User: What surface does this 94-residue minibinder cover on its target, the GATase cobBQ-type domain of Chlorobaculum tepidum cobyric acid synthase?

Target: KIGVAAIYFPHISNFTDLAPLERDPSVELHYLHRPKSLDGYKALILPGSKNVRGDLAWLETMGWRDEIEKFRKRGGIIVGLCGGYQMLGASIADPYGVEGAPGASAGLAMLPVETVLEREKALCNSVGKIAGTPFFVSGYEIHMGRTALEPGASPLLEVTERNGVATDDFDGAKSADGQVTGTYFHGFFDRPEV

Starting binder: SRFEELKKEATKTVQDMAEIIEENPKVSIEFDDPELINAIIAIQDAINAKDAQALEAGLKILKAKFKAIRKQDEADAGGDDDPDKRRRRERRRQ

A model of the two together, with the target as the first chain:
Amino acid sequence: KIGVAAIYFPHISNFTDLAPLERDPSVELHYLHRPKSLDGYKALILPGSKNVRGDLAWLETMGWRDEIEKFRKRGGIIVGLCGGYQMLGASIADPYGVEGAPGASAGLAMLPVETVLEREKALCNSVGKIAGTPFFVSGYEIHMGRTALEPGASPLLEVTERNGVATDDFDGAKSADGQVTGTYFHGFFDRPEV
Amino acid sequence: SRFEELKKEATKTVQDMAEIIEENPKVSIEFDDPELINAIIAIQDAINAKDAQALEAGLKILKAKFKAIRKQDEADAGGDDDPDKRRRRERRRQ
């Protein structure tokens, strides 16, 4: 079995994204409420959050950053979903006070992206291609904000269709060493090839 | 130093909050309080700025909110011994 850890945020959302991993007999998924050594895990998931800046502050104050950095340094795989993806970037701005008082937070800076939270949710039925492969995924893009890649950054998905309409866009990001990825795509883990 | 002591205290307070959520997951709804969320953000901002005064102020707010959550949780559990509360809960379940 492959050990996979997921951080349990106080405002965690979208547990169904991880259901395929919970059903996979080759995967042992653990939700961790407090920082622990991640030795013995192959991957760490930062799941979605209903309050990204609050849960990020929670994660940092509790001491998770040091454990996450050690894990990455040892070759661990890190995946951020939705709010978790936003946390992995360089910054998260909430100029409209969508989640609380207006402001900005520094992210974990493991992905070359910047996020701005917006009042309206983006909800799309989408089809994308995993960048650099022939594999396609379909699912929902659900997010409250826009995430911009820094110049020269690698997207995770080439989005080819949104709400049944052909498009030519991108979603997600991947670090230069390939150890850290993030996406807004719900249903990403539904495909066996992933 | 005073800053480092406050930082350790903030870390412990947040870890204690996580423990309560782990033991009783339904308590997490009490953490949707905007004042509590703003306090934790302010604590991390103060840590980043190495501002002991701001850190102490945020920590006072966080501790007060946590204490209120523990007190409310204990009162709800203690109500199980109150005959009137037990009857009301039984009616609601029906």
């Amino acid at each position: 079995k492959i050990g996979v850890a997921a951080i349990y945020f106080p405002h965690i959302s979208n547990f169904t994204d991880l259901a395929p991993l919970e059903r996979d007999p080759s995967v042992e998924l653990h939700y961790l409420h407090r920082p622990k050594s991640l030795d013995g895990y192959k991957a760490l998931i930062l799941p979605g959050s209903k309050n990204v800046r609050g849960d990020l502050a929670w994660l940092e104050t509790m001491g998770w950053r040091d454990e996450i950095e050690k894990f990455r340094k040892r070759g661990g795989i890190i995946v951020g979903l939705c709010g978790g993806y936003q946390m992995l970037g360089a910054s998260i701005a909430d100029p409209y006070g969508v989640e609380g008082a207006p402001g900005a937070s520094a992210g974990l800076a493991m992905l070359p992206v910047e996020t701005v939270l917006e009042r309206e949710k983006a909800l799309c039925n989408s089809v994308g291609k995993i960048a650099g492969t022939p594999f396609f995924v379909s699912g929902y893009e659900i997010h409250m904000g826009r995430t911009a890649l820094e110049p020269g950054a690698s997207p995770l998905l080439e989005v080819t269709e949104r709400n049944g309409v052909a498009t030519d866009d991108f979603d997600g990001a991947k670090s230069a060493d390939g150890q850290v990825t993030g996406t807004y795509f719900h249903g990403f883990f539904d495909r066996p090839e992933v | 130093s005073r800053f480092e002591e406050l930082k350790k205290e903030a870390t412990k307070t947040v870890q204690d909050m996580a423990e309560i959520i782990e033991e009783n997951p339904k308590v997490s709804i009490e953490f949707d309080d905007p004042e509590l969320i703003n306090a934790i953000i302010a604590i991390q901002d103060a840590i980043n700025a190495k501002d002991a005064q701001a850190l102490e102020a945020g920590l006072k707010i966080l501790k007060a909110k946590f204490k209120a959550i523990r007190k409310q949780d204990e009162a709800d559990a203690g109500g199980d011994d109150d005959p009137d509360k037990r009857r009301r809960r039984e009616r609601r379940r029906q």

Reply: It covers a target helix bearing A57, W58, T61 and M62, plus loops carrying Y8, P10, H11, H33 and R34. All structures and binding outcomes here come from computation, not measurement. Each variant is compared with the template, the best design so far.

User: Binder Q15, in helix 1, rests on target M62 and hydrogen-bonds to its backbone. Does Q15N improve predicted binding?

Reply: No, it is neither better nor worse, so the template stays. The shorter amide keeps both contacts, which probably explains the tie.

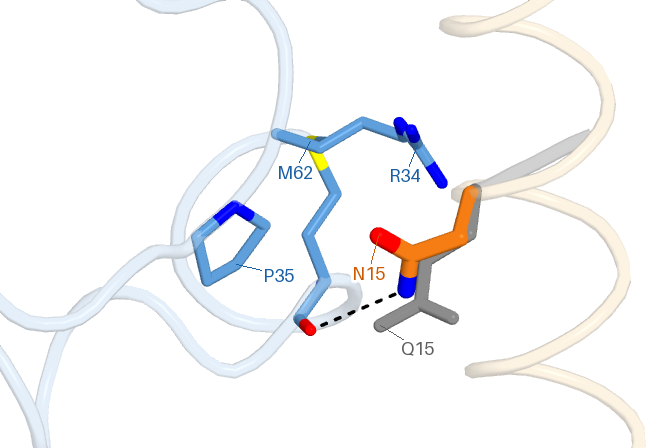
Q15N beside target R34, P35 and M62, with the old side chain gray, the new one orange and target residues blue. Here and below, any dashes link polar atoms that lie close in one sampled model; the text follows the consensus of the predictions, so the two can differ.

User: Binder T11, also in helix 1, touches target M62 and hydrogen-bonds to the T61 backbone. Is T11L worse than the template?

Reply: Yes, predicted binding is slightly worse. Leucine only grazes those residues, and its side chain cannot hydrogen-bond, a likely source of the loss.

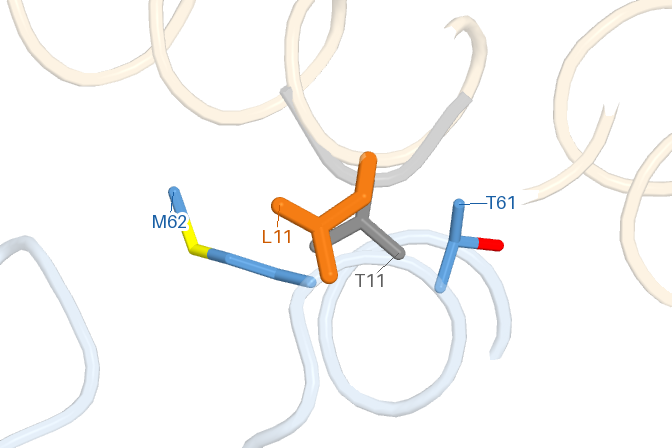
T11L beside target T61 and M62.

User: Binder S28, in helix 2, just brushes target P10. Would you keep S28K or drop it?

Reply: Keep it; predicted binding improves, making this the template. Lysine lies against target Y8 and P10, apparently reaching rings that serine is too short to cover.

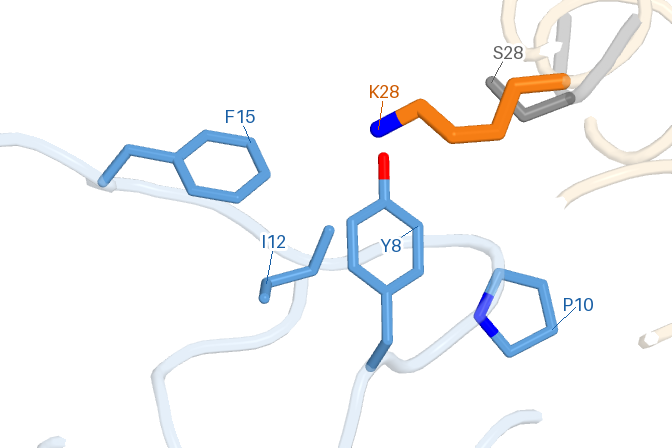
S28K with target Y8, P10, I12 and F15.

User: Binder I40, in helix 3, sits against target A57 and W58. Tell me plainly whether I40D helps or harms.

Reply: It harms predicted binding greatly and is dropped. The binder can no longer be placed reliably, so its new contacts are unknown. Burying a charge against that nonpolar patch is probably too costly.

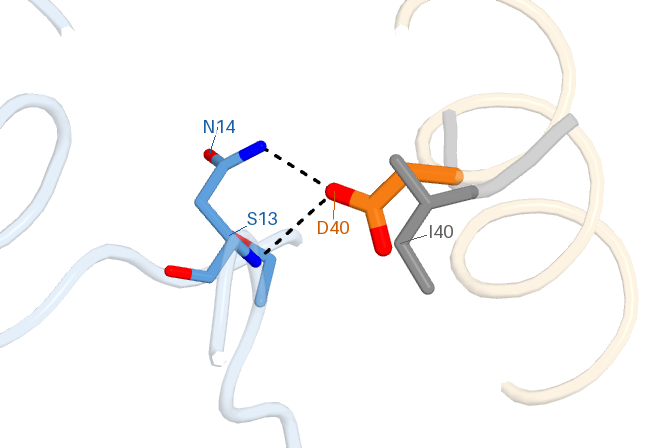
I40D near target S13 and N14, with the old binder overlaid on the new pose.

User: Binder K28 contacts target Y8 and P10, while binder K26 and E35 have no stable partners. Which way does affinity move with K26A, K28R and E35A?

Reply: Predicted affinity stays put, as does the template. Arginine keeps both contacts and hydrogen-bonds to the target I12 backbone. Binder R88 also approaches the like-charged target R34 and K36, possibly offsetting that bond.

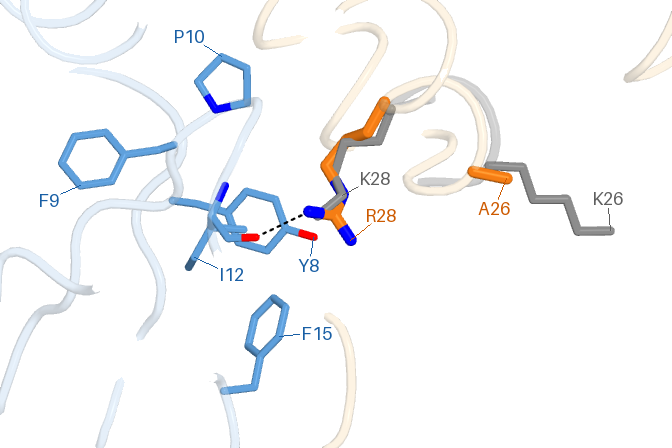
K28R and K26A with target Y8, P10 and I12.

User: Binder V14, in helix 1, nestles against target W58, T61 and M62. Will the target be bound less tightly after V14L?

Reply: No, more tightly in the prediction, and this becomes the template. Leucine meets the same residues, and its extra carbon plausibly fills the hydrophobic space better. Binder K28 also gains a hydrogen bond to the target P10 backbone.

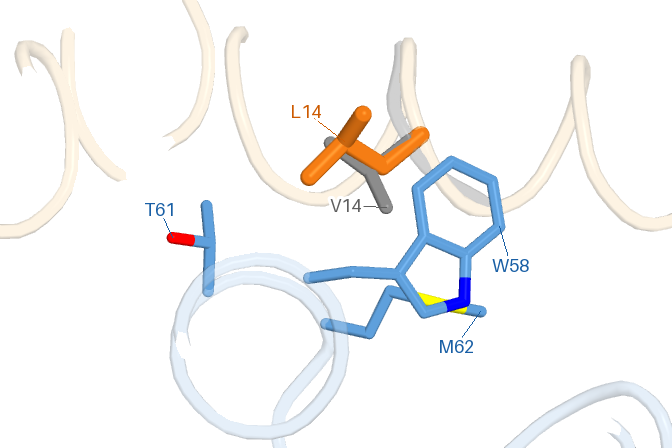
V14L against target W58, T61 and M62.

User: Binder K28 now has that bond and touches target Y8; binder E30 and R70 make no lasting target contact. Are K28Q, E30L and R70M together an improvement?

Reply: No, a large predicted regression, so they are dropped. Glutamine touches and hydrogen-bonds to both target Y8 and P10. Binder Q15 loses its bond to target M62, but the contacts hardly explain so large a fall, and no single mutation can be blamed.

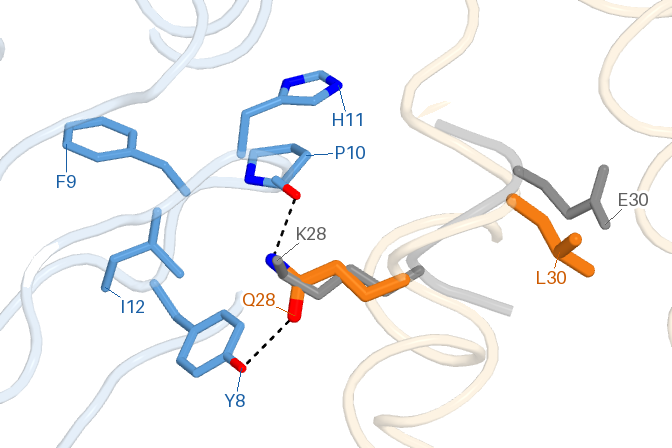
K28Q and E30L along target Y8 through I12.

User: Is K28M, replacing that same lysine at target Y8 and P10, worse than the template?

Reply: Yes, modelled binding is slightly worse, so lysine stays. Methionine still touches Y8 but loses the P10 backbone bond, suggesting that a polar tip is useful here.

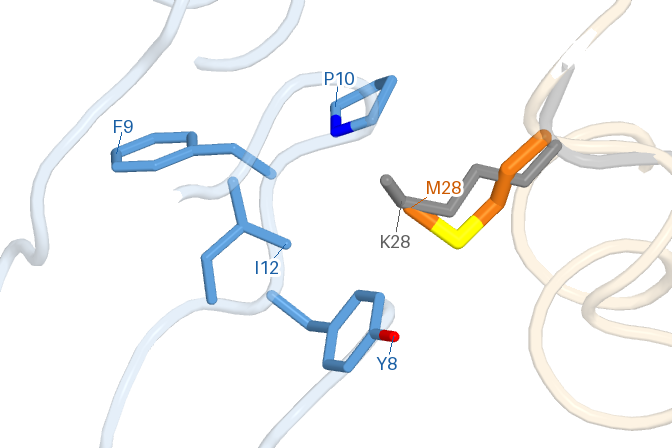
K28M with target Y8, F9, P10 and I12.

User: Binder A18, in helix 1, touches target R34 and W58. Would you keep A18T?

Reply: Either way; predicted binding doesn't shift, and the template retains alanine. Threonine hydrogen-bonds to target W58 and contacts W58 and M62. The new bond may only repay the cost of stripping water from the hydroxyl.

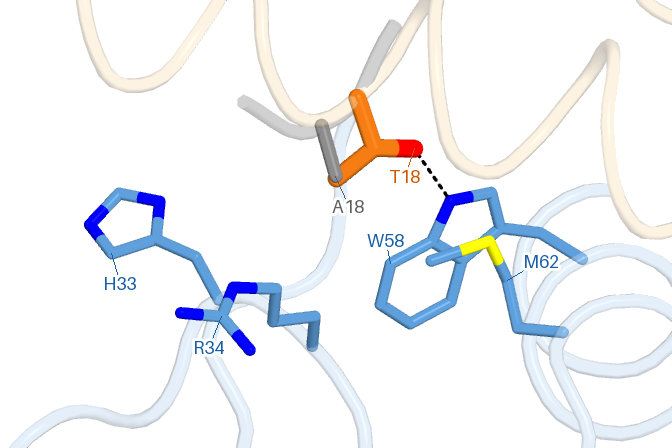
A18T among target H33, R34, W58 and M62.

User: Binder Q15 hydrogen-bonds to target M62, while binder E19 and I47 skim target R34 and T61, respectively. Plainly, do Q15E, E19Y and I47S help or harm?

Reply: They harm predicted binding severely and are discarded. Glutamate still touches M62 but loses the backbone bond, tyrosine only skims R34, and serine has no consistent partner. Any of the three could contribute.

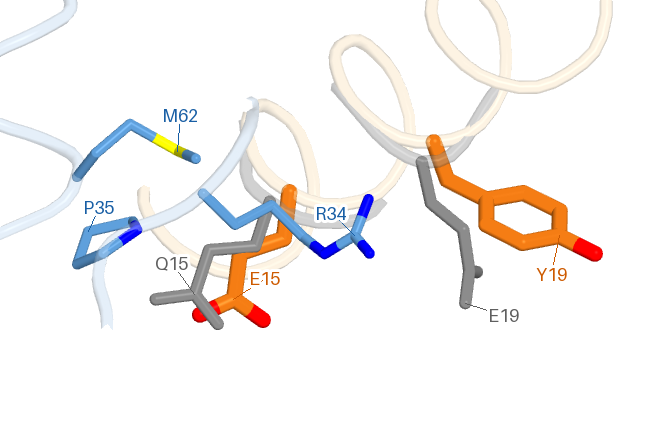
Q15E and E19Y near target R34, P35 and M62.

User: Binder Q15 keeps its bond in the template, I21 grazes target Y8, P10 and H33, and binder F66, in helix 4, lacks a steady partner. Where does affinity go with Q15L, I21L and F66Y?

Reply: Slightly upward in the prediction, so all three enter the template. L15 lies against target R34 and M62, L21 settles on target Y8 and P10, and Y66 still has no regular contact. Binder E19 also gains a salt bridge to target R34. Better nonpolar packing may outweigh the lost hydrogen bond, though the credit cannot be divided.

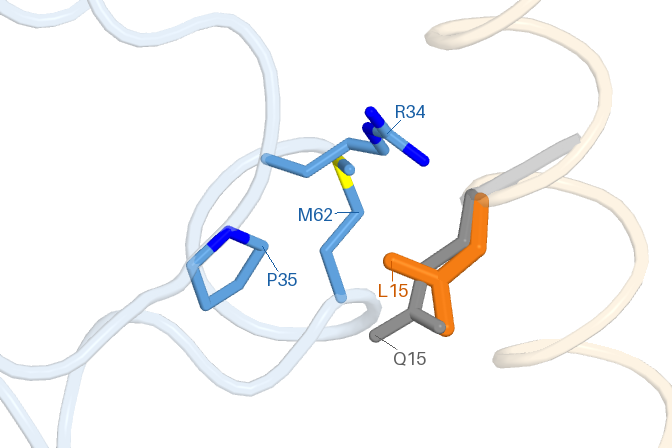
Q15L beside target R34, P35 and M62.

User: Binder I47, in helix 3, scarcely reaches target T61. Will I47H loosen binding?

Reply: Yes, computed binding is weaker, so isoleucine stays. Histidine finds no stable target contact, and binder Q44 loses its bond to the T61 backbone. Isoleucine may support the binder's own packing, which would also fit the loss in the variant containing I47S.

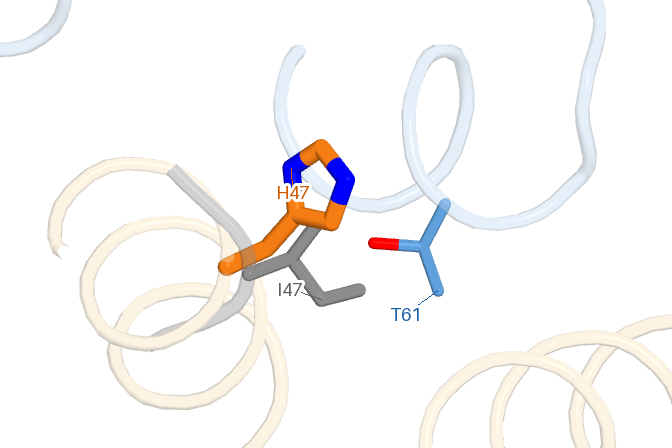
I47H near target T61.

User: Binder A10 grazes target T61, binder T11 bonds to its backbone, and binder Q44 bonds to T61 while touching target A57 and E60. Do A10N, T11Q and Q44K improve matters?

Reply: No, predicted binding is about the same, and the template stands. N10 hydrogen-bonds to target T61 and Q11 to the target M62 backbone. K44 forms a salt bridge with target E60 and a bond to the A106 backbone. This looks like an even exchange of polar contacts.

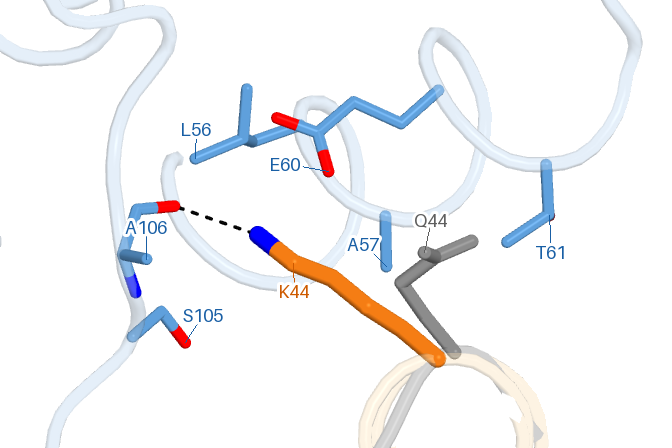
Q44K with target A57, E60, T61 and A106.

User: Binder E19, in helix 1, leans on target R34 and pairs with its charge. Is E19D worse?

Reply: No, it is predicted to be equivalent, so E19 remains. Aspartate keeps the salt bridge, which may suffice, although binder E22 loses its own bridge to R34.

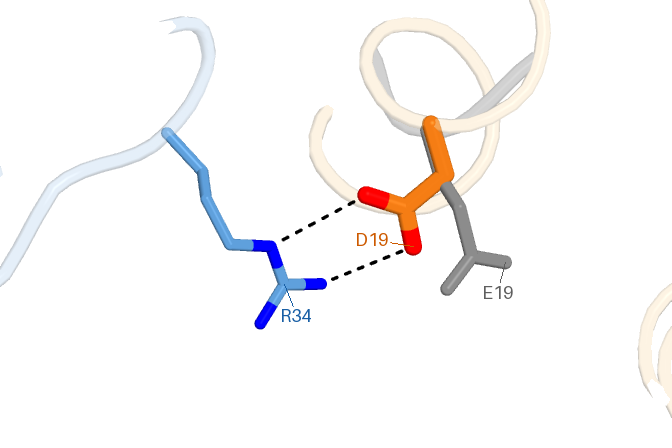
E19D beside target R34.

User: Binder K28 still touches target Y8 and bonds to the P10 backbone. Would you keep K28Q alone?

Reply: Either way; expected binding holds level, and lysine stays. Glutamine hydrogen-bonds to Y8 and the P10 backbone, so positive charge seems unnecessary. This points toward E30L, R70M or the combination in the earlier large loss, although the template has since changed.

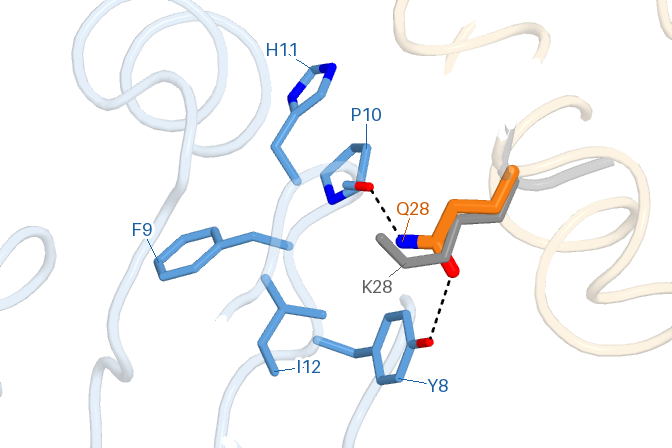
K28Q along target Y8 through I12.

User: Binder T11 contacts target T61 and M62, E19 pairs with target R34, and K28 meets target Y8 and P10. Do T11Q, E19R and K28F help or harm?

Reply: They harm predicted binding and are left out. Glutamine keeps the T61 backbone bond, arginine hardly meets R34, and phenylalanine covers target Y8, P10 and I12 without a hydrogen bond. Losing the salt bridge and the polar tip are plausible causes, neither isolated here.

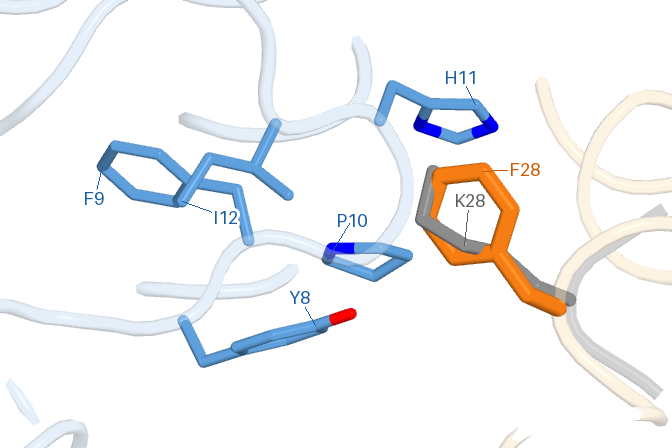
K28F along target Y8 through I12.

User: Which design is best overall, and what does this target want?

Reply: The best carries V14L, Q15L, I21L, S28K and F66Y: SRFEELKKEATKTLLDMAEILEENPKVKIEFDDPELINAIIAIQDAINAKDAQALEAGLKILKAKYKAIRKQDEADAGGDDDPDKRRRRERRRQ

It is predicted to bind far better than the start, with a confidently modelled interface.

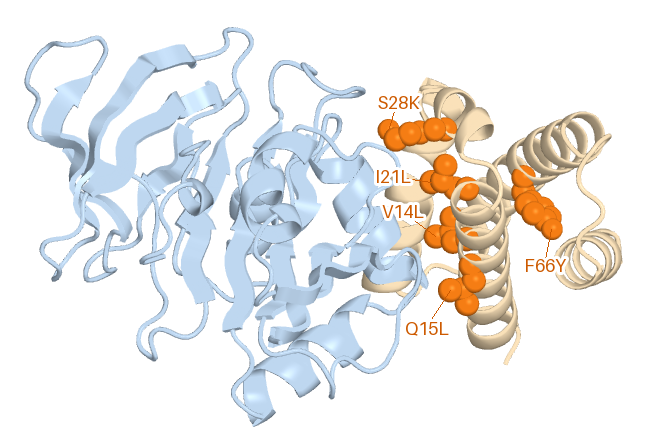
The final complex, with the target pale blue, the binder pale orange and side chains that differ from the start as orange spheres.

The predictions favor nonpolar side chains against the target helix: leucine at binder position 14 on W58, T61 and M62, and isoleucine at 40 on A57 and W58. Binder L15 and L21 extend the packing, though their slight benefit appears only as a group with Y66. Binder F31, I37 and I41 also line the interface but are untested.

Around that core, they favor a long side chain with a hydrogen-bond donor at binder position 28, such as lysine or glutamine, reaching target Y8 and P10. The best design also keeps polar residues at 11 and 44 facing target T61, and acidic ones at 19 and 22 facing target R34.

They disfavor aspartate at binder position 40, histidine at 47 and, mildly, nonpolar replacements at 11 or 28. Removing the acid at 19 is suspect, though seen only in combinations. Extra hydrogen bonds alone do not guarantee better predicted binding.